Single mutations in a minibinder against a plant replication protein A subunit

The target was a Solanaceae protein resembling the 14 kDa subunit B of replication protein A, the complex that coats single-stranded DNA. The site addressed by the binder ran along the target's helical C-terminal region and extended onto neighbouring strands and loops. All structures and binding effects described here were computed rather than measured, and they may be mistaken.

The target sequence was: MDTSNPAVFVNAELLRSYVGRKVRAVIQVMRSDGGTVIGRSTDEQQIAVKGNPPGPLTTFVEVIGIADSNQSIRAEIWSNFGDTLDTHSYNHVCLLANGDYKHLFI

The starting design, a helical minibinder of 69 residues, was: MSREEARRLMSLAESLARRDRDLGAIALRVARRVIREYGDDEEAYEAAVKVFELLSALIDTRARARRRR

In silico complex, binder last:
């Protein structure tokens, strides 16, 4: 993974703008199906996350990977956040990072 | 911005970098840009501090999940 190109914070809506780019998103895991995890983003839309987690996932997980479609991420890194998360705070980070000051974050 | 504000931005970004390499890279880039290019923009400073503080709280939540199983 190229650490000199930091991941863009996205929710599901924002993901559409970053196909082909390195992104970072949180999902609430809804189901896992043989190499694909379906989750609800912090804006309540669904994302498909492809890849093999290194172990069991908690309810909330952050993924870093490449946006490979408008609705999917090919994950490189998975980080468990546990069974509770302030999803409003994460969504707020996504909005700030893509708002008036996005050139600071992207 | 004041030297104290610049130190706070860098301190927050460096703290994030010690705990998360990818978040740290983002935070350091943002902090340097605010200091260098947005030094007179108090709203840019406040937005950056807010993001860094939210990320720090999220990292703390993640650390508890990792320790717990």
């Amino acid at each position: 993974m190229d650490t000199s190109n930091p991941a863009v914070f996205v929710n599901a809506e924002l993901l559409r703008s970053y196909v082909g780019r390195k992104v970072r998103a949180v999902i609430q895991v809804m189901r896992s199906d043989g190499g694909t995890v379906i989750g609800r983003s912090t804006d309540e839309q669904q994302i498909a996350v492809k890849g093999n987690p290194p172990g069991p996932l908690t309810t909330f997980v952050e993924v870093i990977g490449i946006a490979d479609s408008n609705q999917s991420i090919r994950a490189e890194i998975w980080s468990n956040f546990g069974d509770t998360l302030d999803t409003h705070s994460y969504n707020h980070v996504c909005l700030l990072a893509n708002g008036d000051y996005k050139h600071l974050f992207i | 911005m004041s030297r104290e504000e610049a130190r706070r931005l860098m301190s927050l970004a460096e703290s994030l970098a010690r705990r998360d390499r990818d978040l740290g890279a983002i935070a350091l880039r943002v902090a340097r840009r605010v200091i260098r290019e947005y030094g007179d923009d108090e709203e840019a400073y406040e937005a950056a501090v807010k993001v860094f503080e939210l990320l720090s709280a999220l990292i703390d939540t993640r650390a508890r999940a990792r320790r717990r199983r």

In the starting model, the binder's second helix laid Leu23 and Ile26 against target Phe9, and Val30, Arg33 and Val34 against target Leu104. Its third helix ran from target Tyr101, past Leu96 and Val93, to Phe81. Each round tested one mutation in the best design so far, termed the parent.

Round 1 introduced A44F, and with it the binder was predicted to grip the target less well. Ala44, early in the third helix, had rested against target Tyr101, whereas the variant could not be placed on the target with confidence. Although aromatic rings can stack favourably, a position occupied by a methyl group may have had no room for a phenyl ring. The starting design remained the parent.

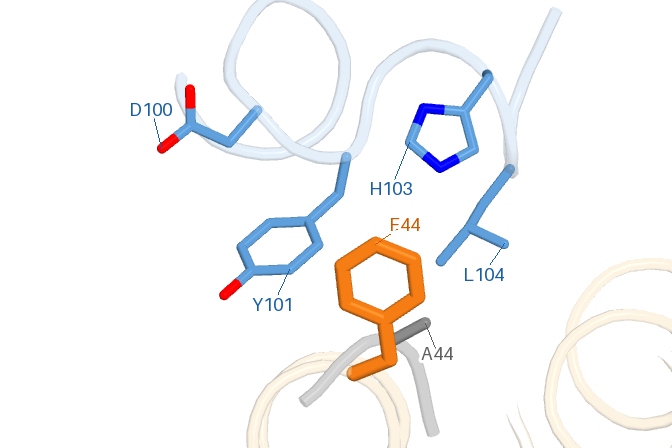
A44F is shown near target Asp100, Tyr101, His103 and Leu104, with the old side chain in gray, the new one in orange and target residues in blue. Here and below, any dashes link polar atoms that lie close in one sampled model; the text goes by what most predictions agree on, which may be fewer bonds.

In round 2, the computed effect of R66T was to leave binding about as it was. Neither arginine nor threonine kept a steady contact with the target from this position late in the third helix, which probably explained why the long, positively charged side chain was dispensable. The mutation was not retained.

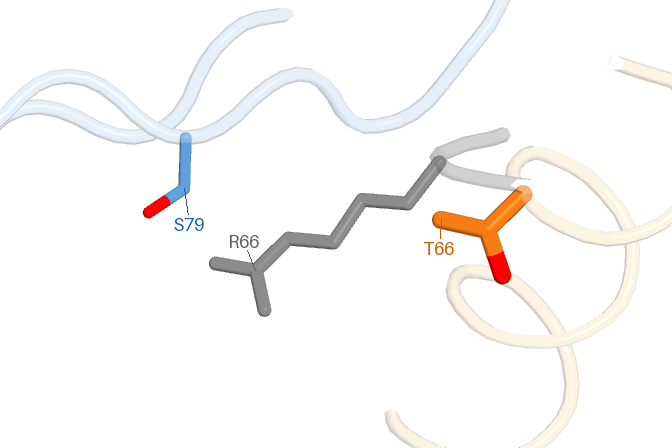
R66T is shown with target Ser79.

The D41W variant of round 3 was predicted to lose affinity. Asp41, in the loop leading into the third helix, had only grazed target Tyr101, and with tryptophan there the model found no reliable binding arrangement. The bulky indole may have been hard to accommodate, or the aspartate may have helped to stabilise the start of the helix, as aspartates often do. The parent was kept.

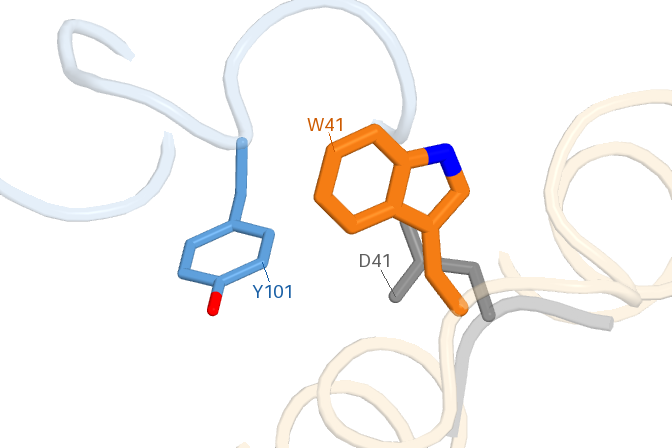
D41W is shown beside target Tyr101.

With L58I, in round 4, the binder was predicted to hold the target more tightly. Leu58 in the third helix had lain against target Leu85 and Tyr90; isoleucine kept Tyr90 and met Ser89 in place of Leu85. Elsewhere, binder Asp22 came near the like-charged target Glu62, which was unlikely to have helped. Isoleucine is the same size as leucine but branches closer to the backbone, so the gain plausibly came from a better fit of hydrophobic shape against the target helix. This variant became the parent.

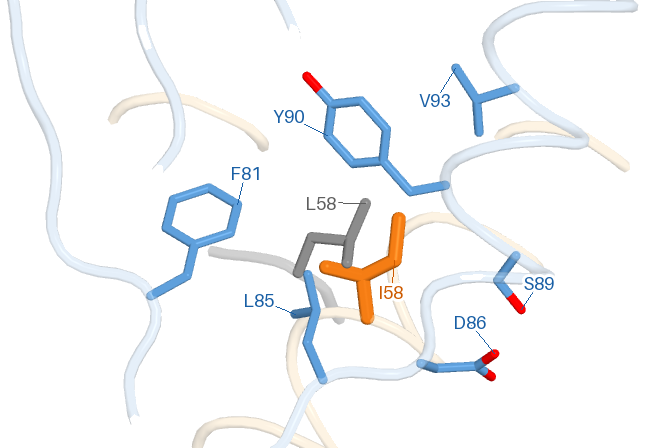
L58I is shown among target Phe81, Leu85, Asp86, Ser89, Tyr90 and Val93.

In round 5, the modelled effect of L23Q was to weaken binding severely. In the parent, Leu23 of the second helix only brushed target Arg24, yet the glutamine variant yielded no confident complex. So light a contact did not account for so large a loss. Leucine had also lain against target Phe9 in the starting model, and it may have maintained a nonpolar patch, or the binder's own fold, in a way that an amide could not. The mutation was discarded.

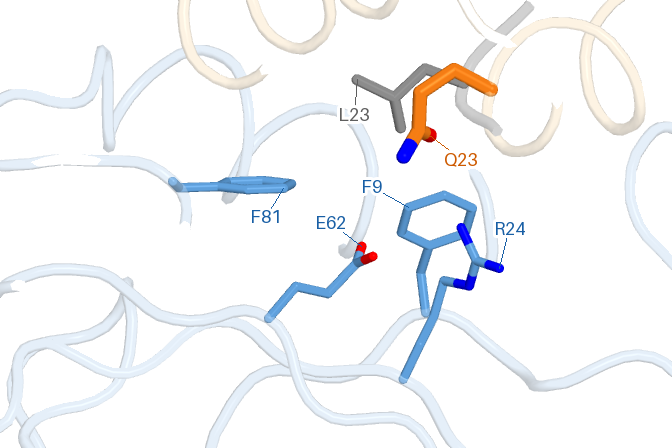
L23Q is shown with target Phe9, Arg24, Glu62 and Phe81.

Round 6 produced the L54Q variant, which was computed to lose affinity. Leu54, midway along the third helix, had nestled against target Ser89, His92 and Val93. Glutamine still touched Ser89 and Val93 and formed a hydrogen bond to the serine, but it lost His92. Nearby, binder Lys50 reached target His92 and Leu96, while at target Tyr101 binder Asp41 gained a hydrogen bond and Ala47 lost contact. The new interactions apparently did not repay the cost of drawing a polar amide out of water into a place suited to leucine. The parent was unchanged.

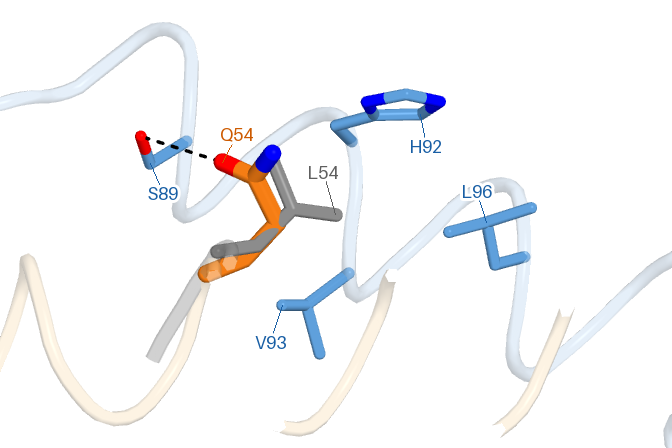
L54Q is shown against target Ser89, His92, Val93 and Leu96.

With I26M, in round 7, the binder's predicted grip was about the same. Ile26 in the second helix had sat against target Phe9, whereas methionine only skimmed Phe9 and Phe105. Among other shifts, binder Asp22 lost its salt bridge to target Arg24, while binder Tyr38 and Asp41 gained hydrogen bonds to target His103 and Tyr101, respectively. A flexible hydrophobic side chain of similar size thus seemed an adequate substitute, but it offered no advantage and was not adopted.

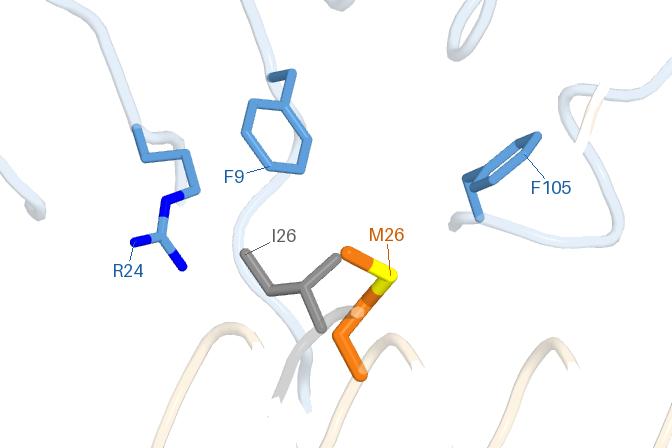
I26M is shown with target Phe9, Arg24 and Phe105.

In round 8, the predicted effect of T61L was to weaken binding greatly. Thr61 in the third helix had met the target loop at Thr84 and Leu85, and the leucine variant could not be positioned reliably. The small, partly polar threonine may have suited this loop better than a larger, wholly nonpolar side chain, although without a dependable structure the cause remained uncertain. Threonine was retained.

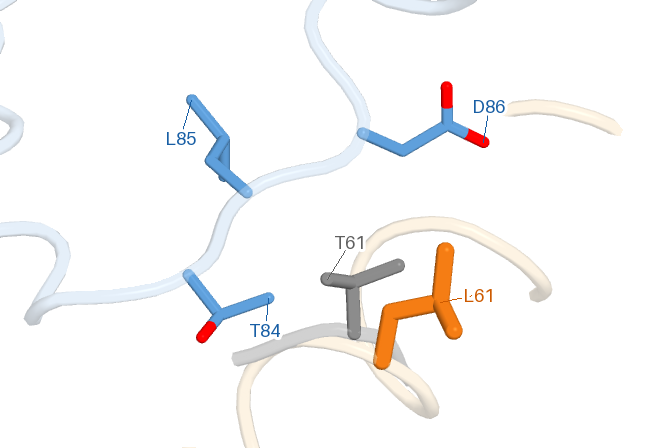
T61L is shown near target Thr84, Leu85 and Asp86, with the variant laid onto the parent's pose.

The E43D variant of round 9 was expected to keep roughly the affinity of the parent. Glu43, at the beginning of the third helix, had leaned on target Tyr101, and the shorter aspartate did likewise while preserving the negative charge. Binder Lys50 also gained contact with target Leu96. Side-chain length appeared to matter little over this range, and the parent stayed as it was.

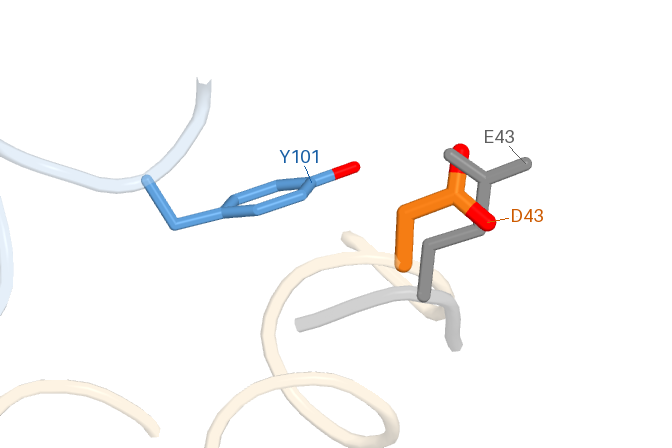
E43D is shown beside target Tyr101.

With E43Q, in round 10, the binder was modelled as gripping the target about as well as the parent did. Glutamine preserved both the length of glutamate and its contact with target Tyr101, but removed the charge. Together with the preceding round, this suggested that the contact was simple packing with no need for a carboxylate. Glu43 was left in place.

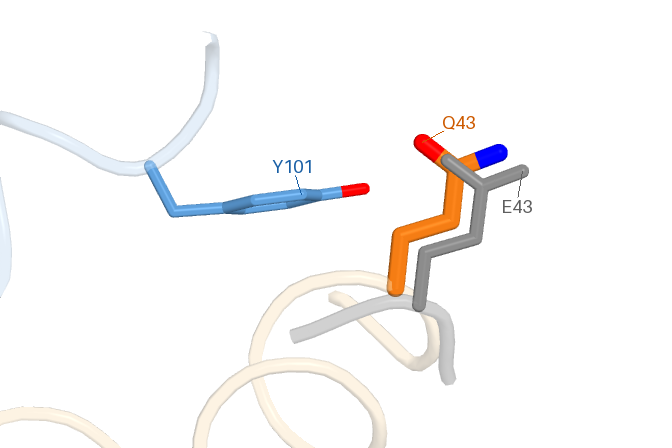
E43Q is shown beside target Tyr101.

In round 11, the computed effect of T61F was to weaken binding. Where threonine had touched target Thr84 and Leu85, phenylalanine lay against Leu85 and Asp86. Binder Tyr38 gained a hydrogen bond to target His103, and binder Lys50 and Leu55 reached target Leu96 and Phe9, respectively, without making up the difference. Both hydrophobic replacements pointed to a preference for a compact, partly polar residue here, though size alone could not explain why phenylalanine cost less than leucine. The mutation was set aside.

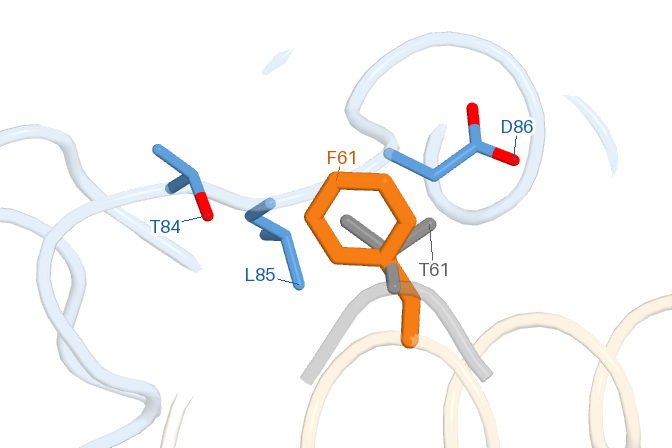
T61F is shown with target Thr84, Leu85 and Asp86.

The R29S variant of round 12 was predicted to lose affinity. Arg29 in the second helix had made glancing contact with target Pro6 and Phe105, whereas serine had no lasting contact at all. In the starting model the arginine had also hydrogen-bonded to the backbone of Ile106, the target's last residue, so its reach and positive charge may have been useful near that chain end. The parent kept its arginine.

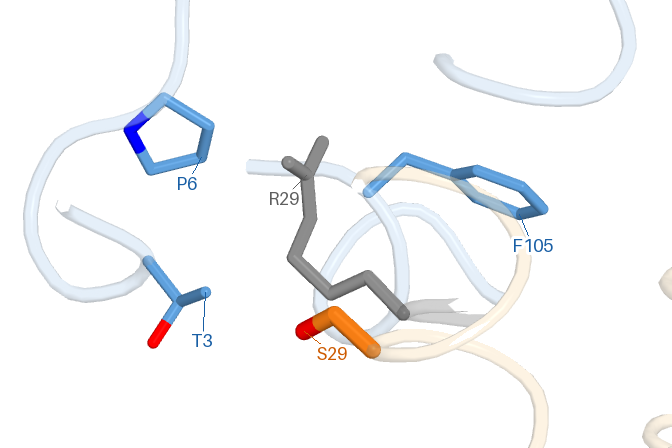
R29S is shown with target Thr3, Pro6 and Phe105.

With D22E, in round 13, the binder was predicted to grip the target far less well. Asp22 in the second helix had formed a salt bridge with target Arg24 while lying close to target Glu62. Glutamate kept the bridge and escaped the like charge, and binder Lys50 gained contact with target Leu96. These contacts did not explain the loss, and they showed that a preserved salt bridge was no guarantee of preserved predicted affinity. The mutation was rejected.

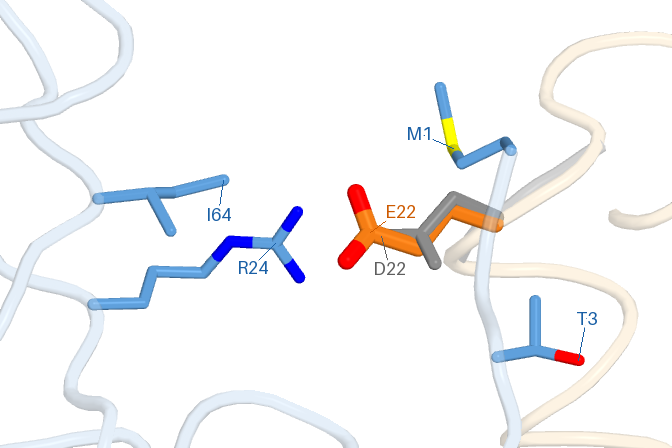
D22E is shown near target Met1, Thr3, Arg24 and Ile64, with the parent laid onto the variant's pose.

In round 14, the modelled effect of I26A was to weaken binding sharply. Isoleucine had rested on the ring of target Phe9, but alanine made no consistent contact, and binder Asp22 lost its salt bridge to target Arg24 along with its proximity to Glu62. Because the methionine variant had lost the same bridge without penalty, the likelier cause was the removal of hydrophobic bulk beside Phe9. Ile26 was kept.

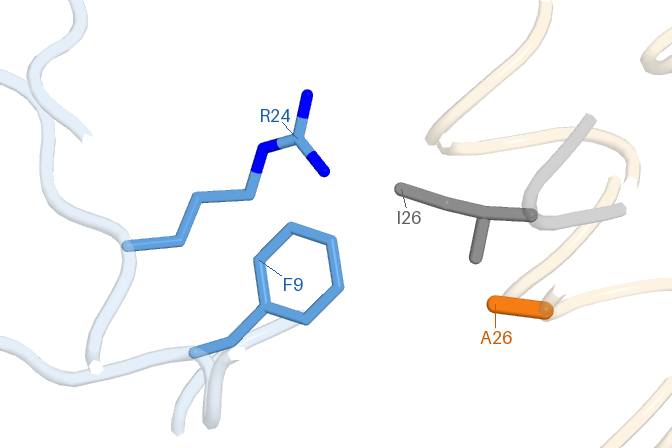
I26A is shown with target Phe9 and Arg24.

The A47V variant of round 15 was computed to gain affinity. Ala47 in the third helix had already touched target Tyr101, and valine met the same ring with more nonpolar surface. Binder Asp41 now lay against that tyrosine and hydrogen-bonded to it. Meanwhile, binder Asp22 parted from target Arg24 and Glu62, and binder Glu43 approached the like-charged target Asp100. A modest increase in size appeared to have enclosed Tyr101 more snugly, and the design carrying L58I+A47V became the parent.

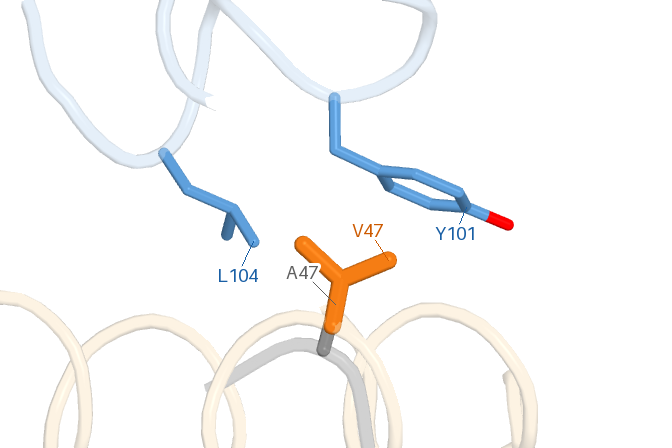
A47V is shown with target Tyr101 and Leu104.

With V30I, in round 16, the binder was predicted to grip the target more firmly. Val30 in the second helix had pressed against target Leu104 and Phe105, and isoleucine kept both partners. Its extra carbon probably filled this hydrophobic patch more completely while preserving the branched shape. Farther away, binder Ala65 met target Gly82, binder Glu43 moved off target Asp100, and binder Lys50 lost contact with target Leu96. The mutation was carried forward into a new parent, L58I+A47V+V30I.

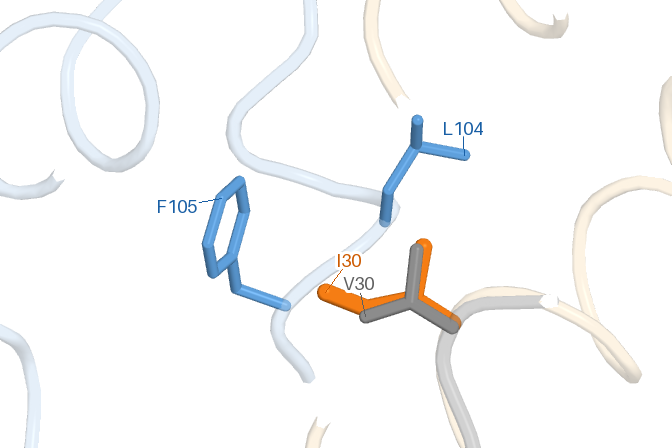
V30I is shown against target Leu104 and Phe105.

In round 17, the expected effect of R69Q was to leave binding essentially unchanged. Arg69, the binder's last residue, had touched target Thr58. Glutamine made no stable contact, and binder Ala65 also came away from target Gly82. Chain ends are often mobile, which may be why these contacts counted for little. The parent was retained.

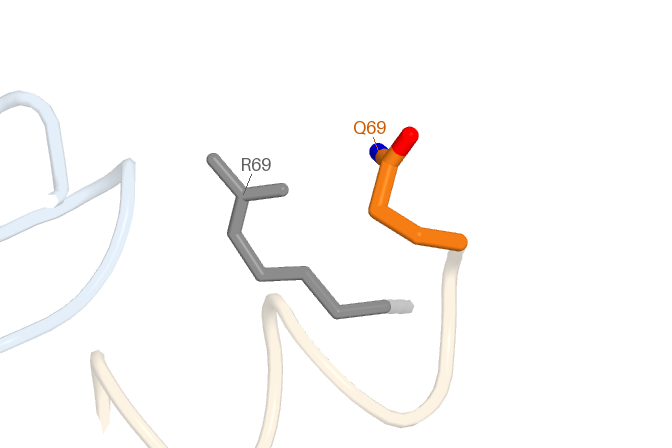
R69Q is shown with the parent laid onto the variant's pose and no target residue close enough to be drawn.

The V51I variant of round 18 was predicted to keep about the parent's affinity. Val51 in the third helix had contacted target Leu96 and Phe105, whereas isoleucine kept only Phe105, and binder Thr61 gained contact with target Asp86. The substitution that had helped at position 30 seemed here merely to redistribute the packing, and it was not adopted.

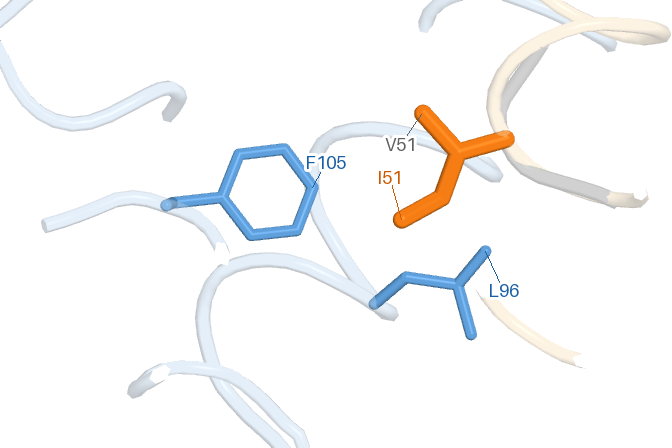
V51I is shown with target Leu96 and Phe105.

The best design overall therefore carried L58I+A47V+V30I. Its interface was modelled with confidence, and it was predicted to bind far better than the starting design.

Its sequence was: MSREEARRLMSLAESLARRDRDLGAIALRIARRVIREYGDDEEAYEVAVKVFELLSAIIDTRARARRRR

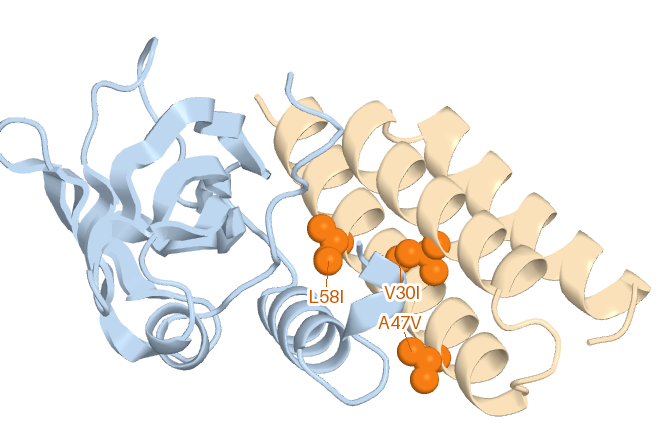
The whole final complex is shown with the target in pale blue, the binder in pale orange and the side chains changed by L58I+A47V+V30I as orange spheres.

Taken together, the predictions favoured a binder that met this target with closely fitted aliphatic side chains. The gains came from Ile30 against target Leu104 and Phe105, Val47 against target Tyr101, and Ile58 against target Ser89, Tyr90 and, in the final model, Phe81. The interface also appeared to need a sizeable hydrophobic residue, isoleucine or methionine, at binder position 26 beside target Phe9, and leucine at position 54 against target Ser89, His92 and Val93. Around this core, the models preferred the binder's original Leu23, Asp22 near target Arg24, the long Arg29, Asp41 and the small Ala44 beside target Tyr101, and the compact Thr61 at target Leu85. Binder positions 43, 51, 66 and 69 tolerated the substitutions tried without benefiting from them.

The predictions argued against replacing the binder's leucines at 23 and 54 with polar glutamine, shortening residues 26 or 29, lengthening Asp22, and placing bulky hydrophobic groups at 41, 44 or 61. What they rewarded was an added carbon or two, or a shifted branch, at particular nonpolar positions that already faced the target.